Client: How does an antibody grip a surface where acidic side chains and arginines surround a tryptophan? That is the problem at this site on methylated-DNA--protein-cysteine methyltransferase from Actinomycetota.

The target is: MVGEFLSRRFRTNWGEGRITIRDGRLVGVELPPLDAETGAEDRRTAGHRVSSDDIWALETWVEALESYFRGERLSWSEDEVPLHDLGVGRFEEAVYSALVLVPAATTVSYGELAAMAGHPRAARAVGNAMASNPVPIVIPCHRVIRADGTLGRYGRDPAWKERLLQHERRFAGKSRSSA

The starting antibody Fv is: VH: EVQLQQSGPELVQPGASVKISCKTSGYSFTLQSIHWVKQSHGKSLEWIGGIYTGSGRASYKQSFKDKATLTVDKSSSTAYMELNSLTSEDSAVYYCATPSGKYWGQGTLVTVSA VL: DILLTQSPAILSVSPGERVSFSCRASQSVDSYLHWFQQRINGSPRLLIEYASRSASGIPSRFSGSGSGTDFTLTINSVESEDIADYYCQQLVSEVPTFGSGTKLEIK

This is the structural model for those sequences.
């Protein structure tokens, strides 16, 4: 059962997404477009207070996601990804831990990721873990493709997978002086 | 491993200013806020303010708004706190920390000589 | 502001004893309370977050309990390395505040 959540919108060239925080930690990311009701304002569970941890984390993650879409950052390190706070099983944690190591503008197949996670025969289960990812972009499920190079499924809007990959290629390929 | 390394101790005269640094390593500097905490000798800890390292926006406890100025330098992964118009009441150890106090700097002793 | 009162100011115990630290809030902070340890000349170290969740790497002898206004940190068998000051911190408002602290001494 859910505890207290706090959400806030972030801006992209393709509309507003939303991040969700619990106990100072990122627990959800939604890509644009948001449903009309939920895209209008921040949310919290009724009767719950907002903690200092949540306030600071919310703005930090909004800036991080907006920075991704500006090309100023394209990946997060394992220490920055709150896997244990997502309420997922051991298999999903292993898969996501391996996935966060895949660099921006690169891809792996479902089978390759399964092997990286220590479960080489579990490509179908990896696909299920990609579909269930509560924090897309931050856990980069868009970097997982079929072995034949086709994109495969991606949430409710398959255009986002190609869009995210093209975005990363654009900014990684520019040899940014931030290097 | 995340580390916060602060600048060394300062001995300063009343009325002067001091600038304390907090250099971070071990994760992306732009994905956090850096908070500053004062601890006077024999007293508890007091939050001064914090700064979003990505945007550079700072927020302060009301009593410190005219005393402290927080800044960041993204290129060196360093946060700074400047304390102005120092008095003996400003003598303390000052810490930088990440949110929730998960990581702390080693502290910087500021002594304002009488 | 929410005031956090810690009692007693000083605890003197022998190694191996069970000890409890009290933190009382002037108004409810729900479970938004952290516990910190500060050894002499050291930085604060997070022990317990959100009243009862142990921080990463914290020995199992440390535990926290309580909600609302009354909170307890417990060390079930004190070791010499536990000599330190202990602070509670509330996080229910944008400005976190700390308690007055309890010093743990070994007899």
């Amino acid at each position: 059962m859910v505890g207290e959540f706090l959400s806030r919108r972030f801006r992209t060239n393709w509309g507003e997404g939303r991040i969700t925080i619990r106990d100072g930690r990122l627990v959800g990311v939604e890509l644009p477009p948001l449903d009309a009701e939920t895209g209008a304002e921040d949310r919290r569970t009724a009767g719950h207070r907002v903690s200092s941890d949540d306030i600071w984390a919310l703005e930090t993650w909004v800036e991080a996601l907006e920075s991704y879409f500006r090309g100023e950052r394209l990946s997060w390190s394992e220490d920055e990804v709150p896997l244990h706070d997502l309420g997922v099983g051991r298999f999903e944690e292993a898969v996501y831990s391996a996935l966060v190591l895949v660099p921006a503008a690169t891809t792996v197949s479902y089978g390759e990721l399964a092997a990286m996670a220590g479960h080489p025969r579990a490509a179908r289960a990896v696909g299920n873990a990609m579909a269930s990812n509560p924090v897309p972009i931050v856990i980069p499920c868009h970097r997982v493709i079929r072995a034949d190079g086709t994109l495969g499924r991606y949430g409710r809007d398959p255009a986002w997978k190609e869009r995210l990959l093209q975005h990363e290629r654009r900014f990684a390929g520019k040899s940014r002086s931030s290097a | 491993e995340v580390q916060l390394q602060q600048s060394g101790p300062e001995l300063v005269q009343p009325g002067a200013s001091v600038k304390i640094s907090c250099k971070t390593s071990g994760y992306s500097f732009t994905l956090q806020s850096i908070h500053w905490v004062k601890q006077s000798h024999g007293k508890s800890l007091e939050w001064i303010g914090g700064i979003y390292t990505g945007s550079g926006r700072a927020s302060y406890k009301q009593s410190f708004k005219d005393k402290a100025t927080l800044t960041v330098d993204k290129s060196s992964s360093t946060a700074y706190m400047e304390l102005n118009s120092l008095t003996s009441e400003d003598s303390a150890v000052y810490y930088c920390a990440t949110p929730s106090g998960k990581y702390w700097g080693q502290g910087t002793l500021v002594t304002v000589s009488a | 502001d929410i005031l956090l009162t810690q009692s007693p100011a000083i605890l003197s115990v022998s190694p191996g004893e069970r000890v409890s630290f009290s933190c009382r809030a002037s108004q409810s902070v729900d479970s938004y309370l952290h516990w910190f340890q500060q050894r002499i000349n050291g930085s604060p170290r997070l022990l317990i977050e959100y009243a009862s969740r142990s921080a990463s790497g914290i020995p199992s002898r440390f535990s926290g309990s309580g909600s609302g206004t009354d909170f307890t940190l417990t060390i079930n068998s004190v070791e010499s390395e536990d000599i330190a000051d202990y602070y509670c911190q509330q996080l229910v408002s944008e400005v976190p505040t700390f308690g007055s602290g309890t010093k743990l001494e070994i007899k």

Consultant: Every structure and binding effect here comes from computation, not measurement. Numbering runs sequentially along each chain; antibody residues are marked heavy or light, and the rest are the target's.

At the start, heavy S33, H35, W47, Y52 and S59 gather around target W56, on a helix, while heavy R57 pairs with target E59. The light chain covers the target's stretch from R49 to I55 and reaches its D23 and R25.

Client: What does light S31R, in CDR-L1, do?

Consultant: Predicted binding is improved. The serine has no lasting contact, whereas the arginine forms salt bridges with target E4 and D23, probably because it has both the length and the charge to reach these loop acids. Heavy W47 loses its contact with target W56, but the edit joins the running best.

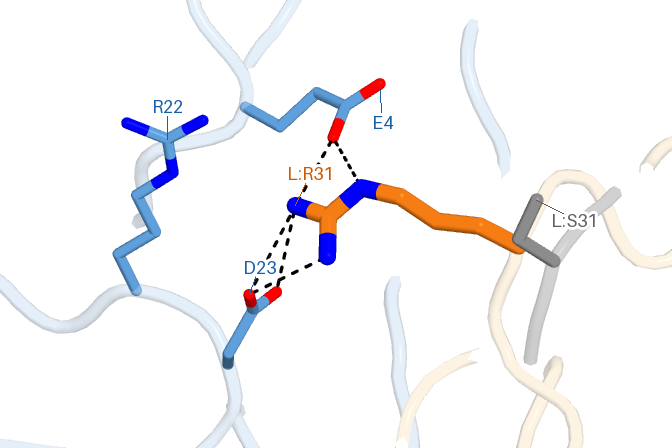
Light S31R is shown with target E4, R22 and D23, with the old side chain gray, the new one orange and target residues blue. The close-ups each come from a single predicted structure, whose polar contacts are dashed; some don't hold up in repeat predictions, and the text doesn't count them.

Client: And heavy G50P, in CDR-H2?

Consultant: It is predicted to weaken binding greatly, and is dropped. The glycine only grazes target W56, and the variant has no reliable bound structure. Proline may crowd the tryptophan or distort the backbone beside it.

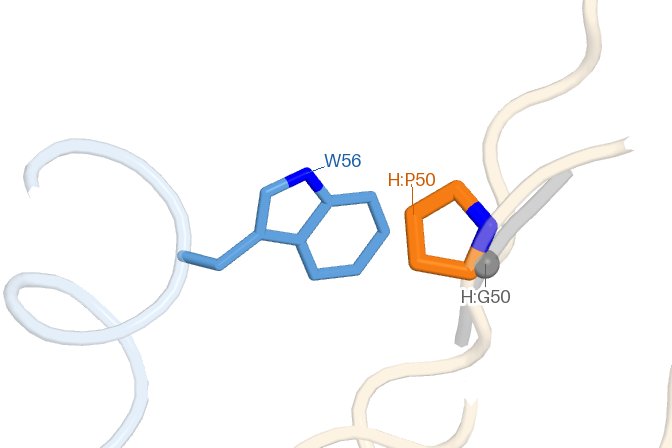
Heavy G50P is overlaid on the earlier design's pose beside target W56.

Client: What about light Y32D, in CDR-L1?

Consultant: Predicted binding is sharply reduced, so the tyrosine stays. Its ring rests against target S51. The variant cannot be placed with confidence, but aspartate plausibly gives up that packing while bringing negative charge near target E4 and D23.

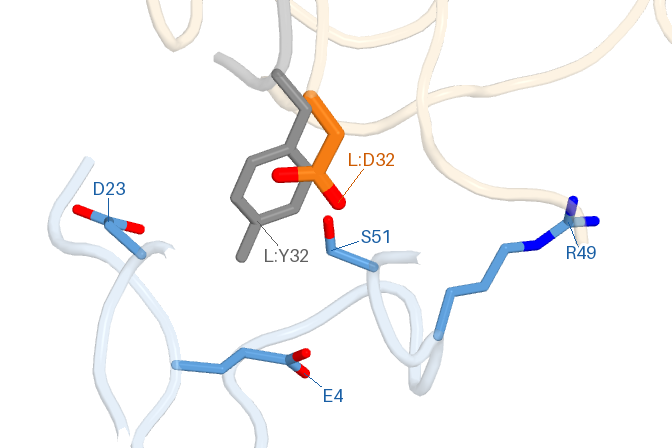
Light Y32D appears with target E4, D23, R49 and S51.

Client: How does heavy R57Y + light Y50R fare?

Consultant: The pair is predicted to weaken binding severely and is discarded. It removes heavy R57's salt bridge to target E59, along with a CDR-L2 tyrosine that hydrogen-bonds to target D53 and the backbone of D23. Either loss could matter, and the new contacts are uncertain.

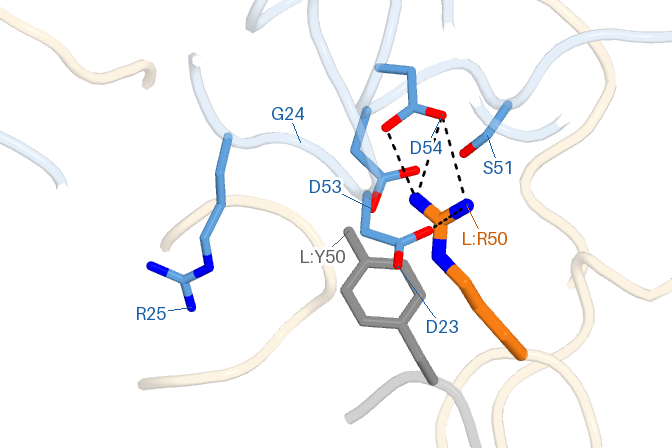
Light Y50R is shown near target D23, G24, R25 and D53.

Client: What happens with light S93N, in CDR-L3?

Consultant: This edit is predicted to strengthen binding and is carried forward. The serine only brushes target S52; the asparagine makes backbone-to-backbone hydrogen bonds with target V50 and S52, and light Y32 gains packing against target R49. Since the new bonds use the main chain, the benefit may come from loop shape.

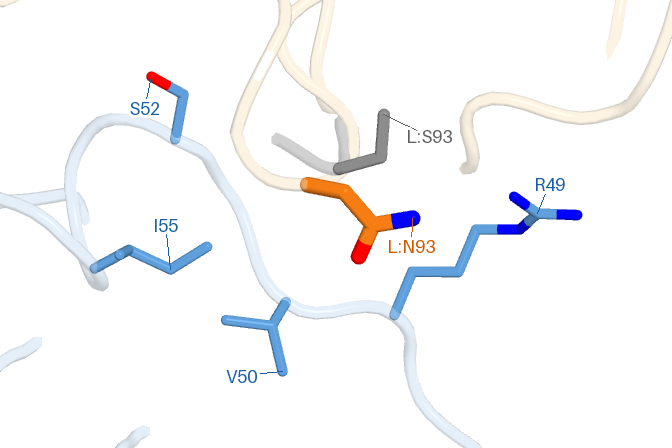
Light S93N is drawn with target R49, V50, S52 and I55.

Client: And heavy I51L + heavy S100H + light H34G?

Consultant: Predicted binding falls far below that of the running best, which stands. Heavy S100 and light H34 both hydrogen-bond to target D53, while heavy I51 hardly meets target W56. No dependable structure emerges. Disturbing two partners of one aspartate is a likely cause, though no edit is isolated.

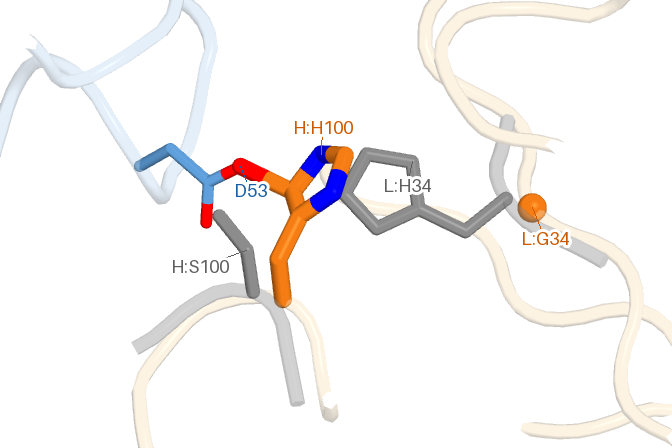
Heavy S100H and light H34G are shown with target D53.

Client: What comes of heavy S28K + light Y32N?

Consultant: Predicted binding is greatly reduced, and neither is kept. In the running best, heavy S28 hydrogen-bonds to target R73 and E80. Light Y32 lies along target R49, V50 and S51, bonding to E4 and the R49 backbone. The variant's placement is unclear, but asparagine probably cannot cover that stretch, and lysine may be repelled by target R73.

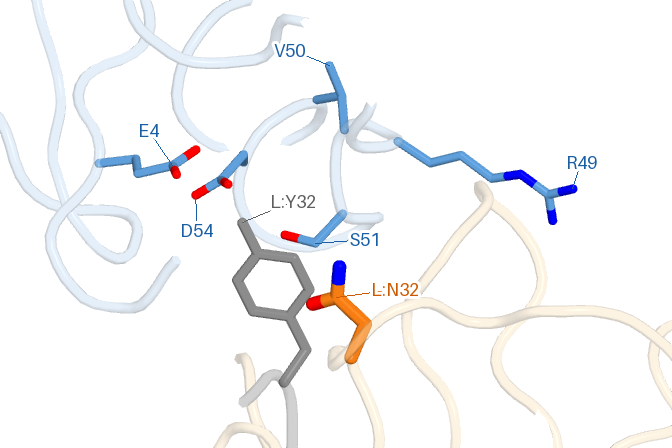
Light Y32N appears beside target E4, R49, V50 and S51.

Client: How about heavy S55T + light H34Y?

Consultant: Together they are predicted to weaken binding markedly, so both are set aside. Heavy S55 only skims target E59 and E63, whereas light H34 bonds to target D53. A tyrosine may be too long for that bond, but without a trustworthy structure or separate trials, the threonine cannot be cleared.

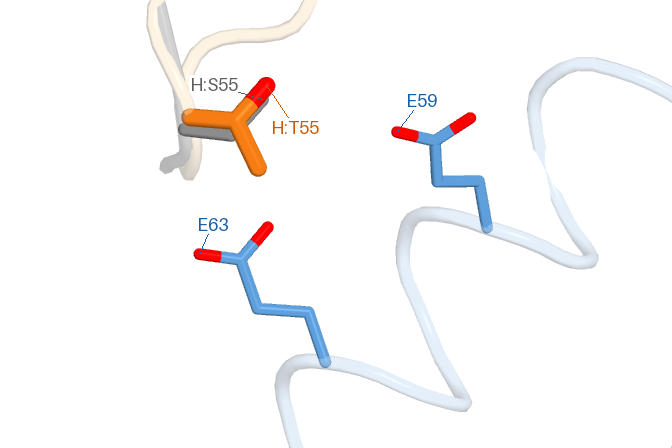
Heavy S55T is overlaid on the earlier design's pose near target E59 and E63.

Client: What does heavy G50W do?

Consultant: Predicted binding is reduced by a wide margin, and the glycine remains. Its slight contact with target W56 gives way to no clear binding arrangement. Since proline also fares badly here, there may be little room for a side chain.

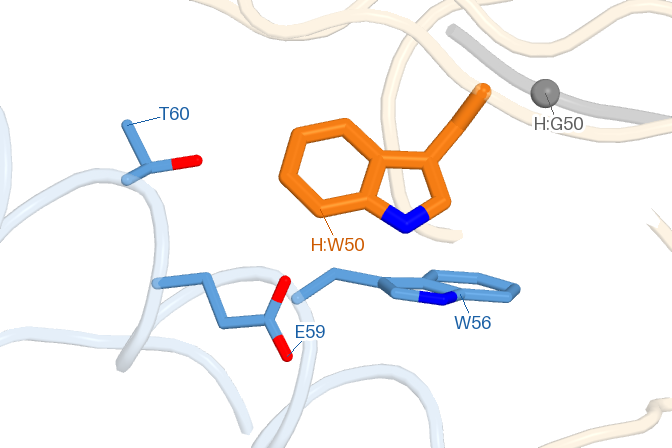
Heavy G50W is shown with target W56, E59 and T60.

Client: And heavy G26P + heavy G50L + heavy Y52N?

Consultant: This set is predicted to weaken binding greatly and is not kept. The glycines lightly touch target D79 and W56, respectively; heavy Y52 packs against target W56 and E59 and hydrogen-bonds to the latter. The new contacts are unknown. Crowding at heavy position 50 would fit the earlier trials, but losing the ring or adding proline could also hurt.

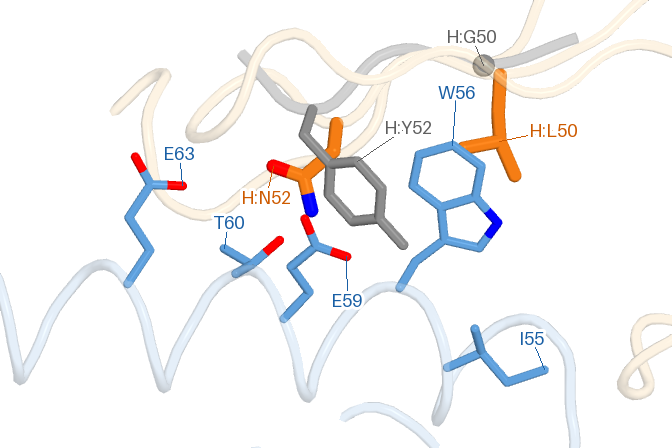
Heavy Y52N and heavy G50L are overlaid on the earlier design's pose near target I55, W56, E59 and T60.

Client: What about heavy I51V + light R31N + light E94L?

Consultant: Predicted binding is steeply reduced, leaving the running best as it is. Heavy I51 and light E94 sit at the fringe of target W56, light R31 has no stable contact in the current model, and the variant has no reliable placement. The contacts do not explain this result.

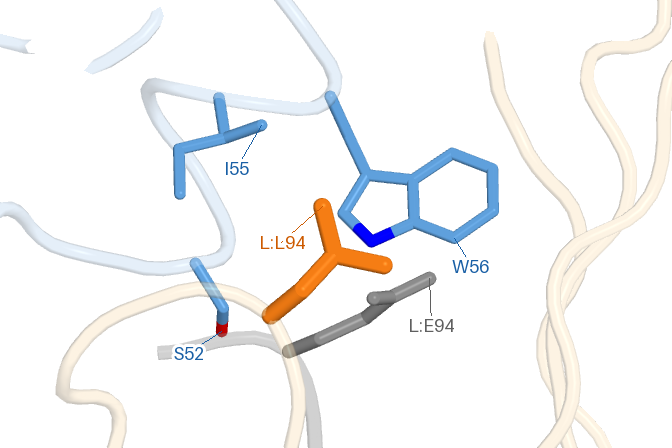
Light E94L is drawn with target S52, I55 and W56.

Client: How does heavy L31N + heavy P99N turn out?

Consultant: Predicted binding is improved, and both enter the running best. In CDR-H1, leucine's packing against target T60, W61, W76 and E80 is exchanged for asparagine's contact with target A64 and hydrogen bonds to S67 and R73. In CDR-H3, proline scarcely reaches target D53, while asparagine packs against it and bonds to its backbone.

Other bonds shift too: heavy Y103 gains one to target D79, while heavy T30 loses target R73 and light Y50 loses target D53. Amides seem to suit these polar spots, though neither edit earns the credit alone.

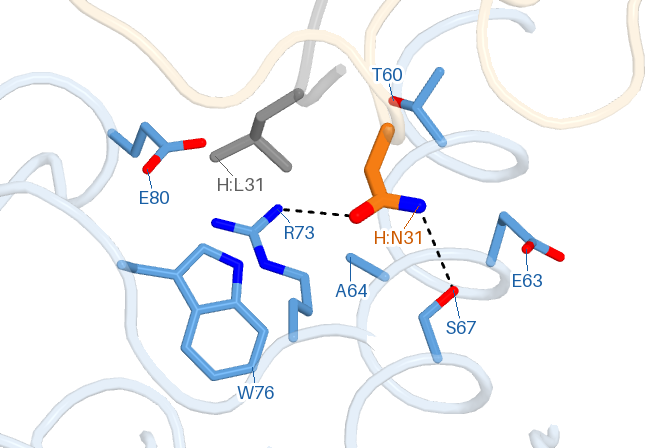
Heavy L31N appears with target T60, A64, S67, R73, W76 and E80.

Client: What follows from heavy Q32K + light Y32V?

Consultant: They are predicted to weaken binding, so the pair is dropped. Lysine, like glutamine, only grazes target T60 and E80. Valine keeps the tyrosine's contact with target S51 but loses R49 and V50. Elsewhere, heavy R57 gains a salt bridge to target E63 and light R31 loses one to target D23. The missing ring is a plausible cause, consistent with the other replacements of light Y32.

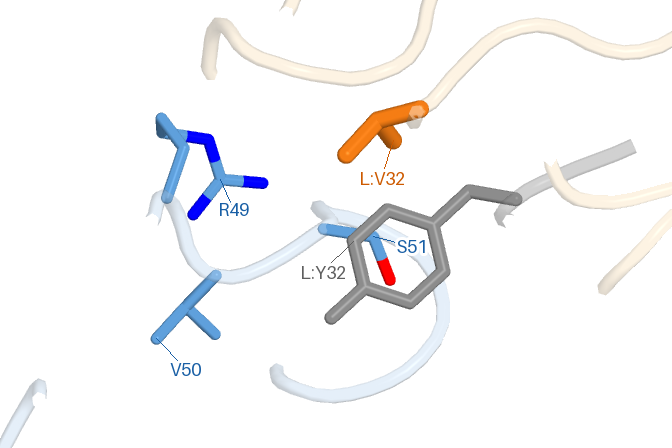
Light Y32V is shown with target R49, V50 and S51.

Client: And heavy Q32K + heavy K102R + light L91F?

Consultant: Predicted binding is improved, and all three are kept. Heavy K32 now turns a marginal contact into a salt bridge with target E80, despite nearby target R73. Heavy R102 gives up the lysine's bridge to target D79 and sits near the like-charged target R25.

In CDR-L3, light F91 keeps leucine's packing against target D53 and its backbone bond to S52, adding contact with S51 and further bonding to S52. The ring and new bridge may outweigh the repulsions, but their shares cannot be separated.

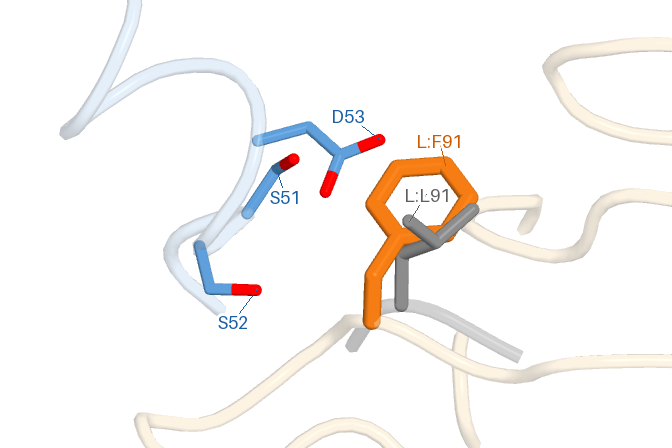
Light L91F is drawn with target S51, S52 and D53.

Client: Which design is best overall?

Consultant: The one carrying light S31R + light L91F + light S93N + heavy L31N + heavy Q32K + heavy P99N + heavy K102R. Its predicted binding is greatly improved over the start, and its interface is modelled with confidence.

Its sequence is: VH: EVQLQQSGPELVQPGASVKISCKTSGYSFTNKSIHWVKQSHGKSLEWIGGIYTGSGRASYKQSFKDKATLTVDKSSSTAYMELNSLTSEDSAVYYCATNSGRYWGQGTLVTVSA VL: DILLTQSPAILSVSPGERVSFSCRASQSVDRYLHWFQQRINGSPRLLIEYASRSASGIPSRFSGSGSGTDFTLTINSVESEDIADYYCQQFVNEVPTFGSGTKLEIK

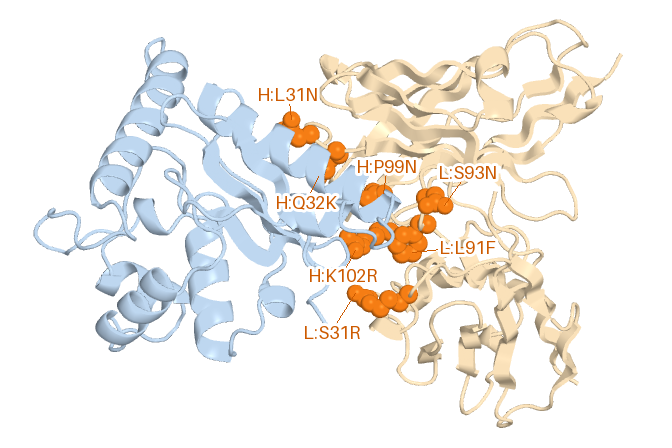
The whole final complex has the target pale blue, the binder pale orange and side chains that differ from the start as orange spheres.

Client: So what does this target want from a binder?

Consultant: The predictions favor a close fit around target W56, with glycine at heavy 50 and tyrosine at heavy 52. Target D53 takes hydrogen bonds from heavy N99, heavy S100 and light H34. Along target R49 to S52, they favor rings at light 32 and 91 and backbone bonding from light N93. Positive side chains suit positions that reach an acid, namely light 31, heavy 32 and heavy 57, while an amide at heavy 31 meets target S67 and R73.

Single edits support the choices at heavy 50 and light 31, 32 and 93; the rest is inferred from combinations. The predictions argue against filling heavy 50, shrinking light Y32, replacing heavy S100 or light H34, or assuming that any added positive charge suits this acidic surface.